Designing a minibinder against UPF0102 protein FPK30_06500

The target is UPF0102 protein FPK30_06500 from Bifidobacterium.

Target sequence: MELADVERQIRAKGVSSRELGRLGEDYACQWLRQRNWRILSRNWRSRFGELDIIALDPEATLVFVEVKTRRTGRFGSPEQAVGPRKQTHLRRAAVQWLISHDRDPSTRHRGTRFDVISLSVKSDPGRSMHSEGSHPPASCPASAEAVRGSNRSGRGGWNPGSVFLRHTREAF

Starting binder: MEKVVEKLFKKLKKMIDGYIPDPGFIRTYEELKKYVEKNNDPELRSRYKKLKEMADLLLGGDDQ

Predicted complex (target, then binder):
Amino acid sequence: MELADVERQIRAKGVSSRELGRLGEDYACQWLRQRNWRILSRNWRSRFGELDIIALDPEATLVFVEVKTRRTGRFGSPEQAVGPRKQTHLRRAAVQWLISHDRDPSTRHRGTRFDVISLSVKSDPGRSMHSEGSHPPASCPASAEAVRGSNRSGRGGWNPGSVFLRHTREAF
Amino acid sequence: MEKVVEKLFKKLKKMIDGYIPDPGFIRTYEELKKYVEKNNDPELRSRYKKLKEMADLLLGGDDQ
Repeated sequence: MELADVERQIRAKGVSSRELGRLGEDYACQWLRQRNWRILSRNWRSRFGELDIIALDPEATLVFVEVKTRRTGRFGSPEQAVGPRKQTHLRRAAVQWLISHDRDPSTRHRGTRFDVISLSVKSDPGRSMHSEGSHPPASCPASAEAVRGSNRSGRGGWNPGSVFLRHTREAF
Repeated sequence: MEKVVEKLFKKLKKMIDGYIPDPGFIRTYEELKKYVEKNNDPELRSRYKKLKEMADLLLGGDDQ
């Protein structure tokens, strides 16, 4: 399934919060695959919680990716950090995953890392928004990248329903 | 030394379940580390490497 197909489903009317979370994970997986990551597992449940995405990056680092998806255009705000309690749960889950796959050659790796992918999705188009509709690629986070102001190219404003992705490497 | 490694893996599993710091774990782990550094035993090195990775993940990796 391509990113455009997942984006269309995310923007469809009637998508529940649960379905939005699943679609956000689908989006993140496709986004990573396009960058030559190899997805090993998804939604792996341990007694301490769920690991959203477990993958090998192009350097064979085993990465546990937490995906956060929100249906708003309120980018430009601070990062969504993973709190200390969640970090502990994810670390325990990751160790359980390693134990469970100890003998699986397809999971061979050179190191481990925890990443966060944050997705922001604007609601249905055509109505007034809390902020202007947003279409900037990668909008908002101000850190080392330029803050994407609202896109004022011409009179139309932002295209609603855009998906903005932020990938934070080694988030904790 | 194999018994020490197995004991450490068992302690790791218990720490995962309850996550209670265990001073005996750290001391035994440091002794194993020193032994592995001085001895050329490929099987022990492989098991130590896996143990180290799991401990680093569980404990944050800063105290090695």

The structures and binding effects here are a prediction model's presumably sensible guesses, and none has been measured.

Q: What does K13L + D17H, in the binder's first helix, do to the starting design?

A: It gives a better predicted binder, which becomes the running best. K13 lay against target I99, while L13 has no steady partner. Position 17 trades a salt bridge with target R47 for histidine packing against I99. Binder L57 gains target A94, and binder I16 lets go of target F48 and R92. This mix of gains and losses does not clearly explain the improvement.

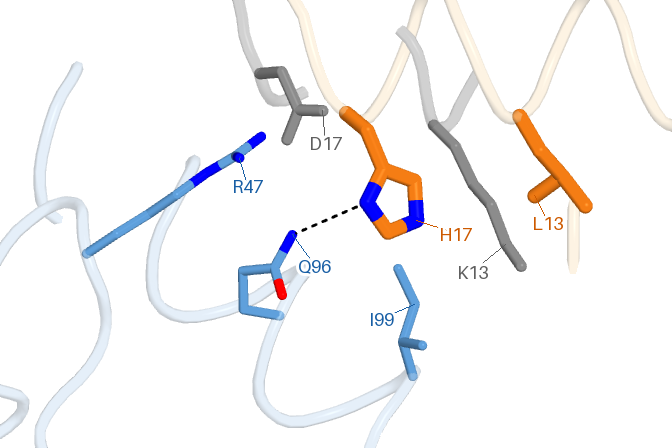
D17H and K13L near target R47, Q96 and I99, with the old binder overlaid on the new pose, old side chains gray, new ones orange and target residues blue. Throughout, dashed lines are the polar contacts of just the one model drawn; some don't hold up in repeat predictions, and the text doesn't count them.

Q: How does M54W + D56N + L57R + L58I, all in the third helix, compare with that running best?

A: The variant is a poorer predicted binder and sits differently. M54, L57 and L58 covered a largely nonpolar target patch including V95, L98, I99 and F114. None of their replacements holds a steady contact, and N56 only grazes target Q96 and I99. A bulky ring and a positive charge probably fit this patch badly.

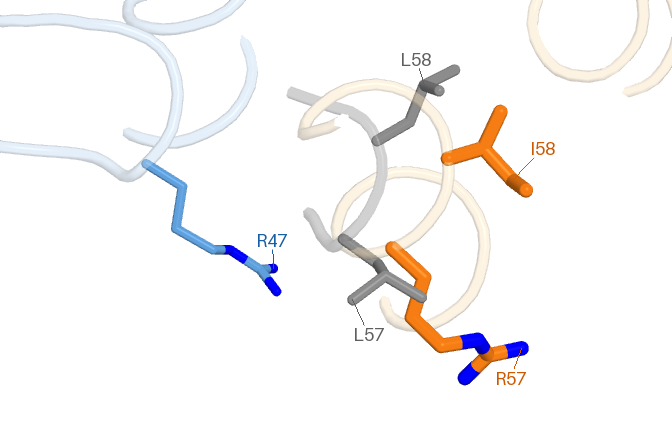
L57R and L58I with target R47, the old binder overlaid on the new pose.

Q: What about I16R + K50L + D56L + L58Q?

A: This is a far poorer predicted binder, and the model cannot place it reliably. The substitutions remove K50's salt bridge to target D102 and put polar groups where I16 and L58 met target V95. Losing nonpolar cover there may matter, but the four changes cannot be separated.

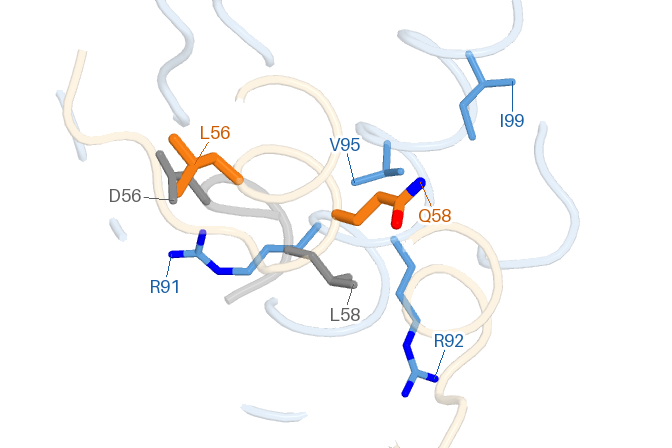
L58Q and D56L overlaid on the earlier pose, near target R91, R92, V95 and I99.

Q: Where does K50R + M54Q + L57I + L58M lead?

A: It leads to a poorer predicted binder. R50 keeps the bridge to target D102, I57 exchanges target A94 for T112, and M58 adds target R91. Q54 still touches target V95 but loses I99, so a polar amide in place of methionine is a plausible cost.

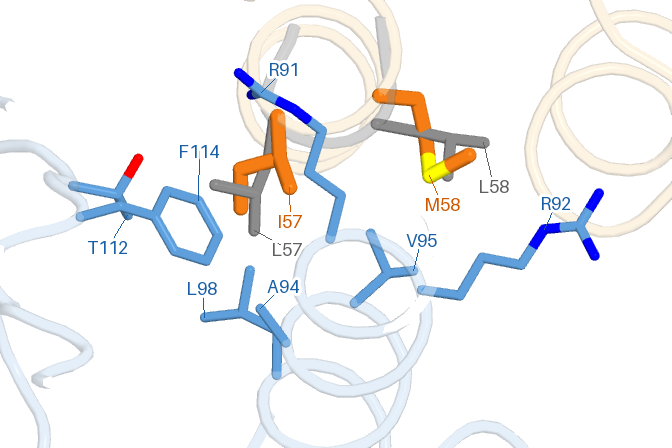
L57I and L58M among target R91, R92, V95, L98 and F114.

Q: How does Y19H + K50P + E53N + L57S fare?

A: The result is a much poorer predicted binder with no dependable pose. In the running best, Y19 leans on target R92, E53 hydrogen-bonds to target H109 and L57 fills the nonpolar patch. Serine is probably too small and polar for that patch, and proline may disrupt the third helix.

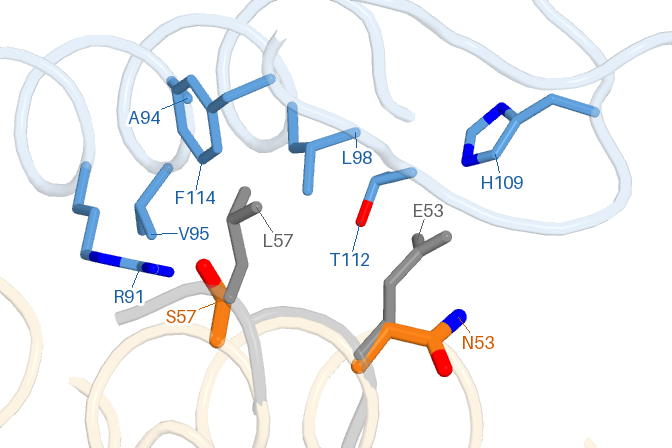
L57S and E53N overlaid on the earlier pose, near target V95, L98, H109, T112 and F114.

Q: What happens with G18Y + I20Y, where the first helix runs into a loop?

A: The design becomes a poorer predicted binder. G18 had no steady contact and I20 only brushed target R92. Neither tyrosine finds a partner, and binder H17 loses target I99, so the added bulk may act indirectly by disturbing the end of the helix.

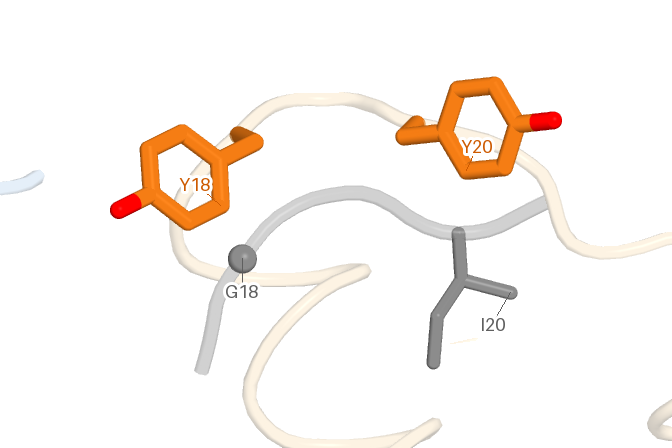
G18Y and I20Y, with no target residue close enough to draw.

Q: And H17V + E53A?

A: This pair makes a far poorer predicted binder, with an uncertain position on the target. H17 rested against target I99, while E53 touched target L98 and T112 and hydrogen-bonded to H109. Alanine has neither that reach nor a side chain able to hydrogen-bond, which may account for much of the loss.

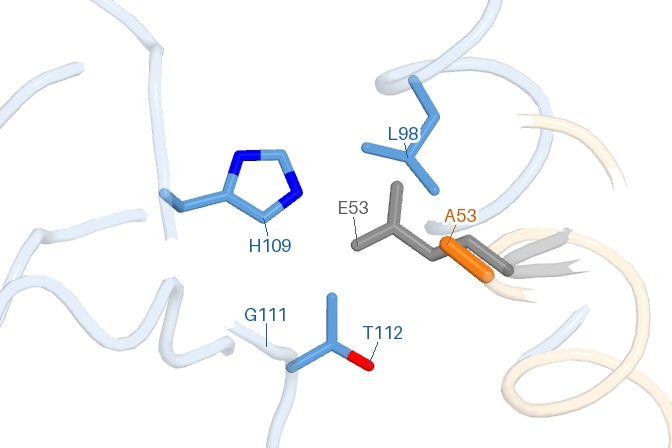
E53A beside target L98, H109, G111 and T112.

Q: What comes of K50E + L57I in the third helix?

A: A poorer predicted binder comes of it. Where K50 paired with target D102, E50 brings two negative charges together, a likely penalty. I57 keeps the backbone hydrogen bond to target R91 and reaches T112 but gives up A94 and L98, so it may contribute too.

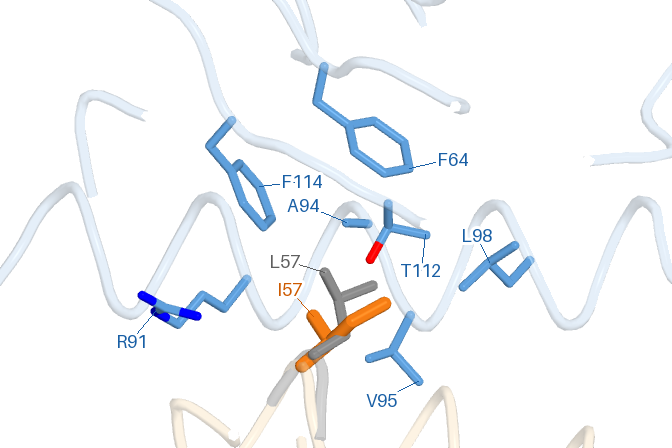
L57I near target R91, A94, V95, L98, T112 and F114.

Q: How about H17W + G18Y + M54V + L57M?

A: The outcome is a poorer predicted binder. W17 moves from target I99 to target R47, Y18 finds no partner, and V54 and M57 both stay on the nonpolar patch. Binder F9 and L13 pick up I99 and binder E2 pairs with target R103, but the K50 bridge and L58's contact with target V95 disappear. The contacts point to no single cause.

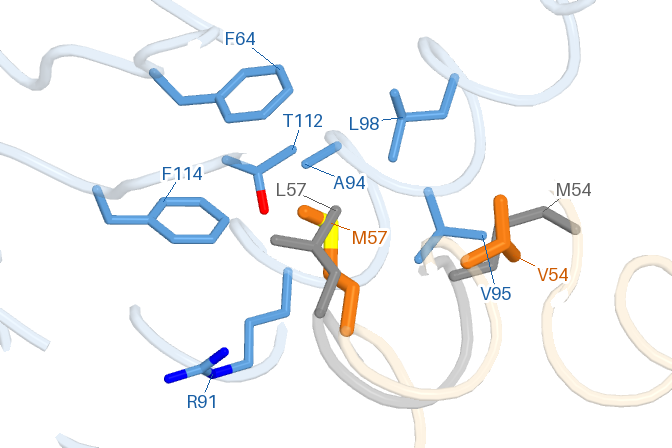
L57M and M54V near target A94, V95, L98, T112 and F114.

Q: What is the effect of E53W + Q64I?

A: The variant is a far poorer predicted binder, and no trustworthy pose emerges. Q64, at the binder's tail, had no steady contact, so suspicion falls on position 53. Tryptophan is much larger than glutamate and lacks the carboxylate that appears to suit target H109.

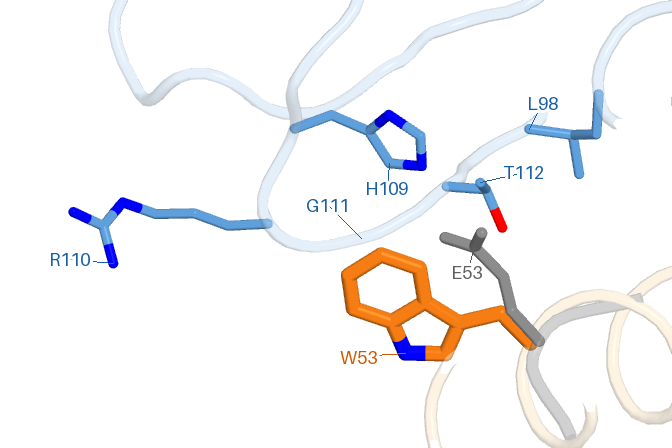
E53W beside target L98, H109, R110, G111 and T112.

Q: What does G18N do alone?

A: It is about as good a predicted binder as the running best, and is not kept. The asparagine just brushes target R47, where glycine had no contact, while binder H17 loses target I99. This position seems to tolerate a small polar side chain.

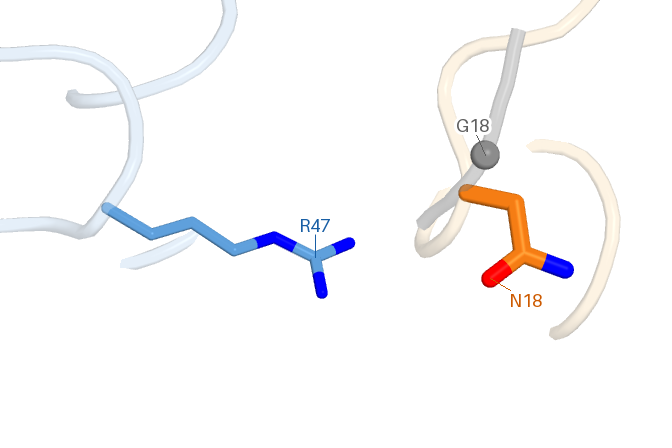
G18N beside target R47.

Q: How does I16L + Y19L + K50Y + L58M turn out?

A: It is a much poorer predicted binder that the model cannot dock with confidence. I16, Y19 and L58 sat around target R92 and V95, and K50 paired with target D102. Even the chemically mild swaps change shape around that site, though no one substitution can be blamed.

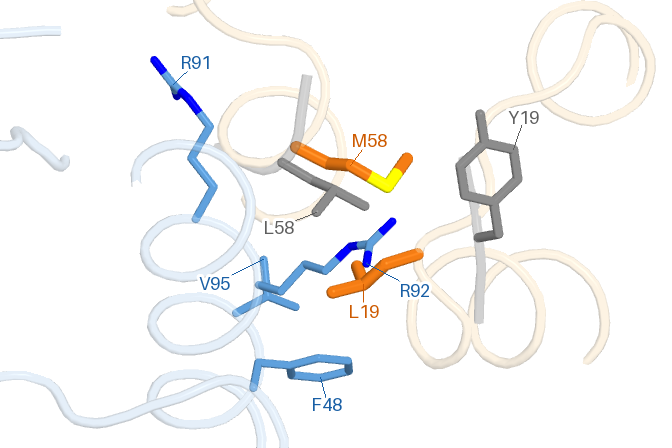
Y19L and L58M overlaid on the earlier pose, near target F48, R91, R92 and V95.

Q: What follows from G18N + Y19E + K50N + L57I?

A: This one is a better predicted binder, and all four substitutions enter the running best. E19 lies along target R92 as tyrosine did and adds a salt bridge, a plausible gain on an arginine-rich surface. N18 has no steady contact, N50 gives up target D102 and grazes H109, and I57 nestles among target R91, V95, T112 and F114. The pose shifts, letting binder E6 pair with target R103 and binder H17 hydrogen-bond to target R47. The K50 bridge is evidently dispensable here, and L57I, twice part of poorer variants, can belong to a better one.

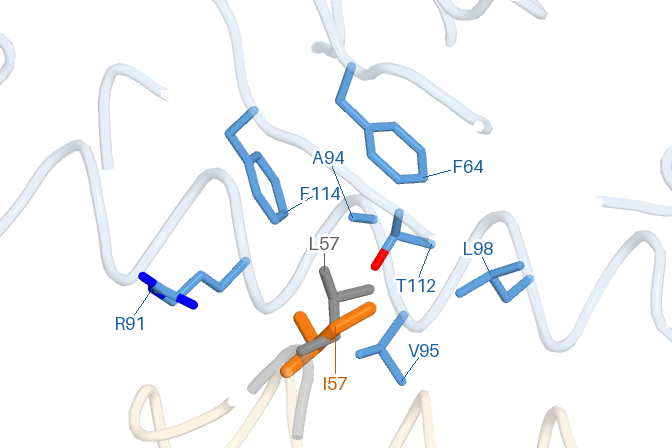
L57I among target R91, V95, T112 and F114.

Q: Starting from this new running best, what does L13V do?

A: It yields a poorer predicted binder. Leucine lightly touched target I99 and D102, and the shorter valine reaches only I99. As the pose shifts, binder F9 and I16 gain contacts, but the E6 bridge to target R103 and H17's backbone hydrogen bond to target R47 are lost. Leucine may help set how the first helix lies.

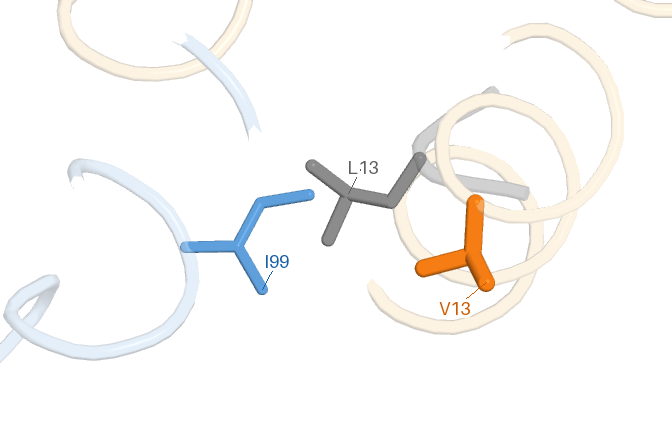
L13V near target I99, the old binder overlaid on the new pose.

Q: What about E19K + I57Y?

A: Together they make a far poorer predicted binder with no reliable placement. Lysine puts a positive charge where glutamate paired with target R92, and tyrosine may overfill the space between target R91, V95 and F114. Either could be responsible.

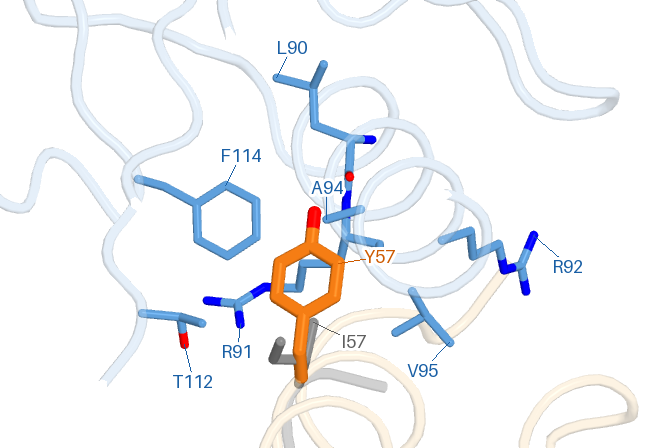
I57Y overlaid on the earlier pose, among target R91, A94, V95, T112 and F114.

Q: How does P42Y + E53D compare?

A: It is a poorer predicted binder. Y42 loses proline's faint touch on target R108. D53 keeps the hydrogen bond to target H109 but loses the one to the backbone of T112, probably because it is one carbon shorter. Binder E43 replaces E6 as the partner of target R103, and H17's backbone bond to target R47 goes.

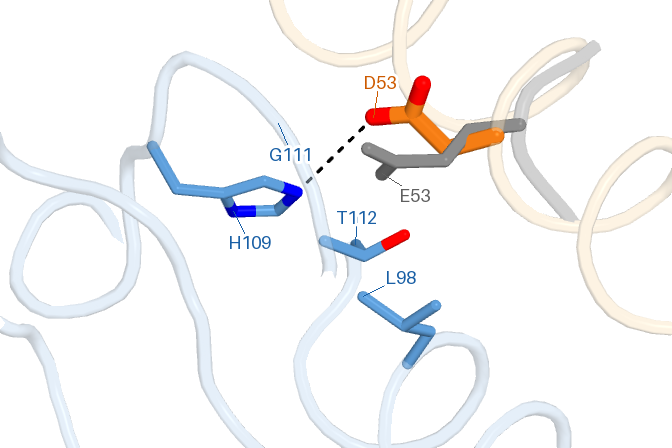
E53D beside target L98, H109, G111 and T112.

Q: What happens with P42Q + E43K + K49P + N50R in the third helix?

A: The design shifts and becomes a far poorer predicted binder. Positions 42, 43 and 49 lose their light contacts with the target loop from R103 to R110. R50 bridges to target D102, but the binder's own R47 loses that partner and E6 loses target R103. Proline within the helix and extra positive charge near target arginines are both plausible costs.

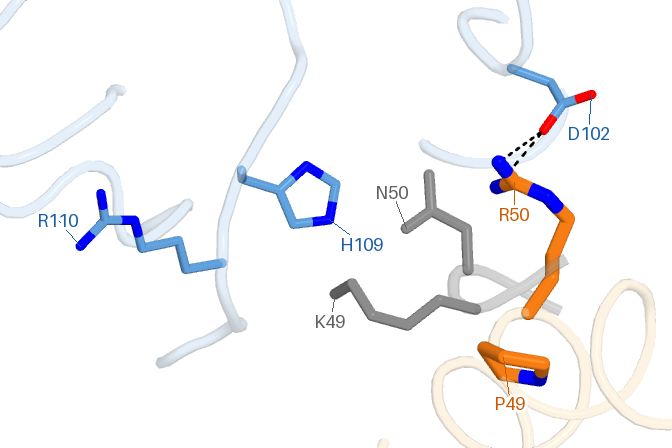
N50R and K49P near target D102, H109 and R110.

Q: What does P21I, in the loop after the first helix, do?

A: It produces a far better predicted binder and becomes the running best. Neither proline nor isoleucine holds a steady target contact, so the contacts do not explain the gain. Removing proline's backbone constraint might help the loop carrying E19 settle, but that is conjecture.

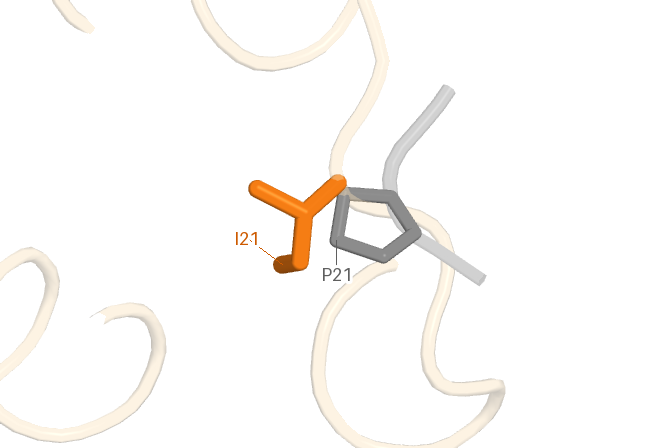
P21I, with no target residue close enough to draw.

Q: And L13M + P42A + E53F + L58M?

A: The combination is a much poorer predicted binder. M13 keeps leucine's contact with target D102, but A42 has no partner and M58 leaves target R92 and V95. F53 spreads over target L98, T112 and F114 without either of glutamate's hydrogen bonds, while binder I57 loses T112 and F114. The ring seems to compete for its neighbour's site.

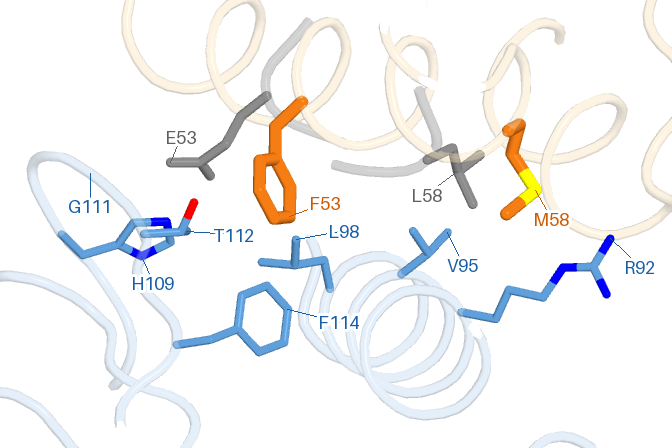
E53F and L58M near target R92, V95, L98, H109, T112 and F114.

The best design overall carries K13L + D17H + G18N + Y19E + P21I + K50N + L57I. It is a far better predicted binder than the start, with a confidently modelled interface.

Final binder: MEKVVEKLFKKLLKMIHNEIIDPGFIRTYEELKKYVEKNNDPELRSRYKNLKEMADILLGGDDQ

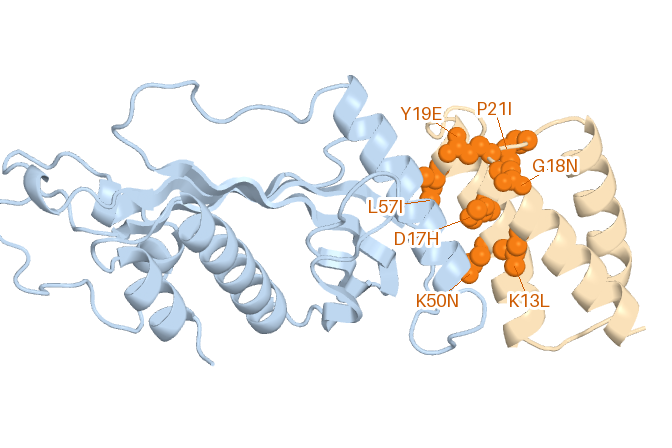
The whole final complex, with the target pale blue, the binder pale orange and side chains that differ from the start as orange spheres.

The predictions favor medium-sized nonpolar side chains at binder positions 54, 57 and 58, covering target V95, L98, I99 and F114, with binder I16 also against I99. Beside this core they favor glutamate at 53, long enough to hydrogen-bond to both target H109 and the T112 backbone. Every variant that replaced it fared worse, though each carried other changes.

Around the rim, the favored binder pairs E19 with target R92, E6 with target R103 and its own R47 with target D102, while H17 hydrogen-bonds to target R47. Leucine is preferred to valine at 13, and isoleucine strongly to proline at 21, despite having no steady target contact there.

On the less certain evidence of combined substitutions, the predictions disfavor polar or bulky aromatic groups in the core, an acid at 50, a positive charge at 19 and new prolines within the third helix.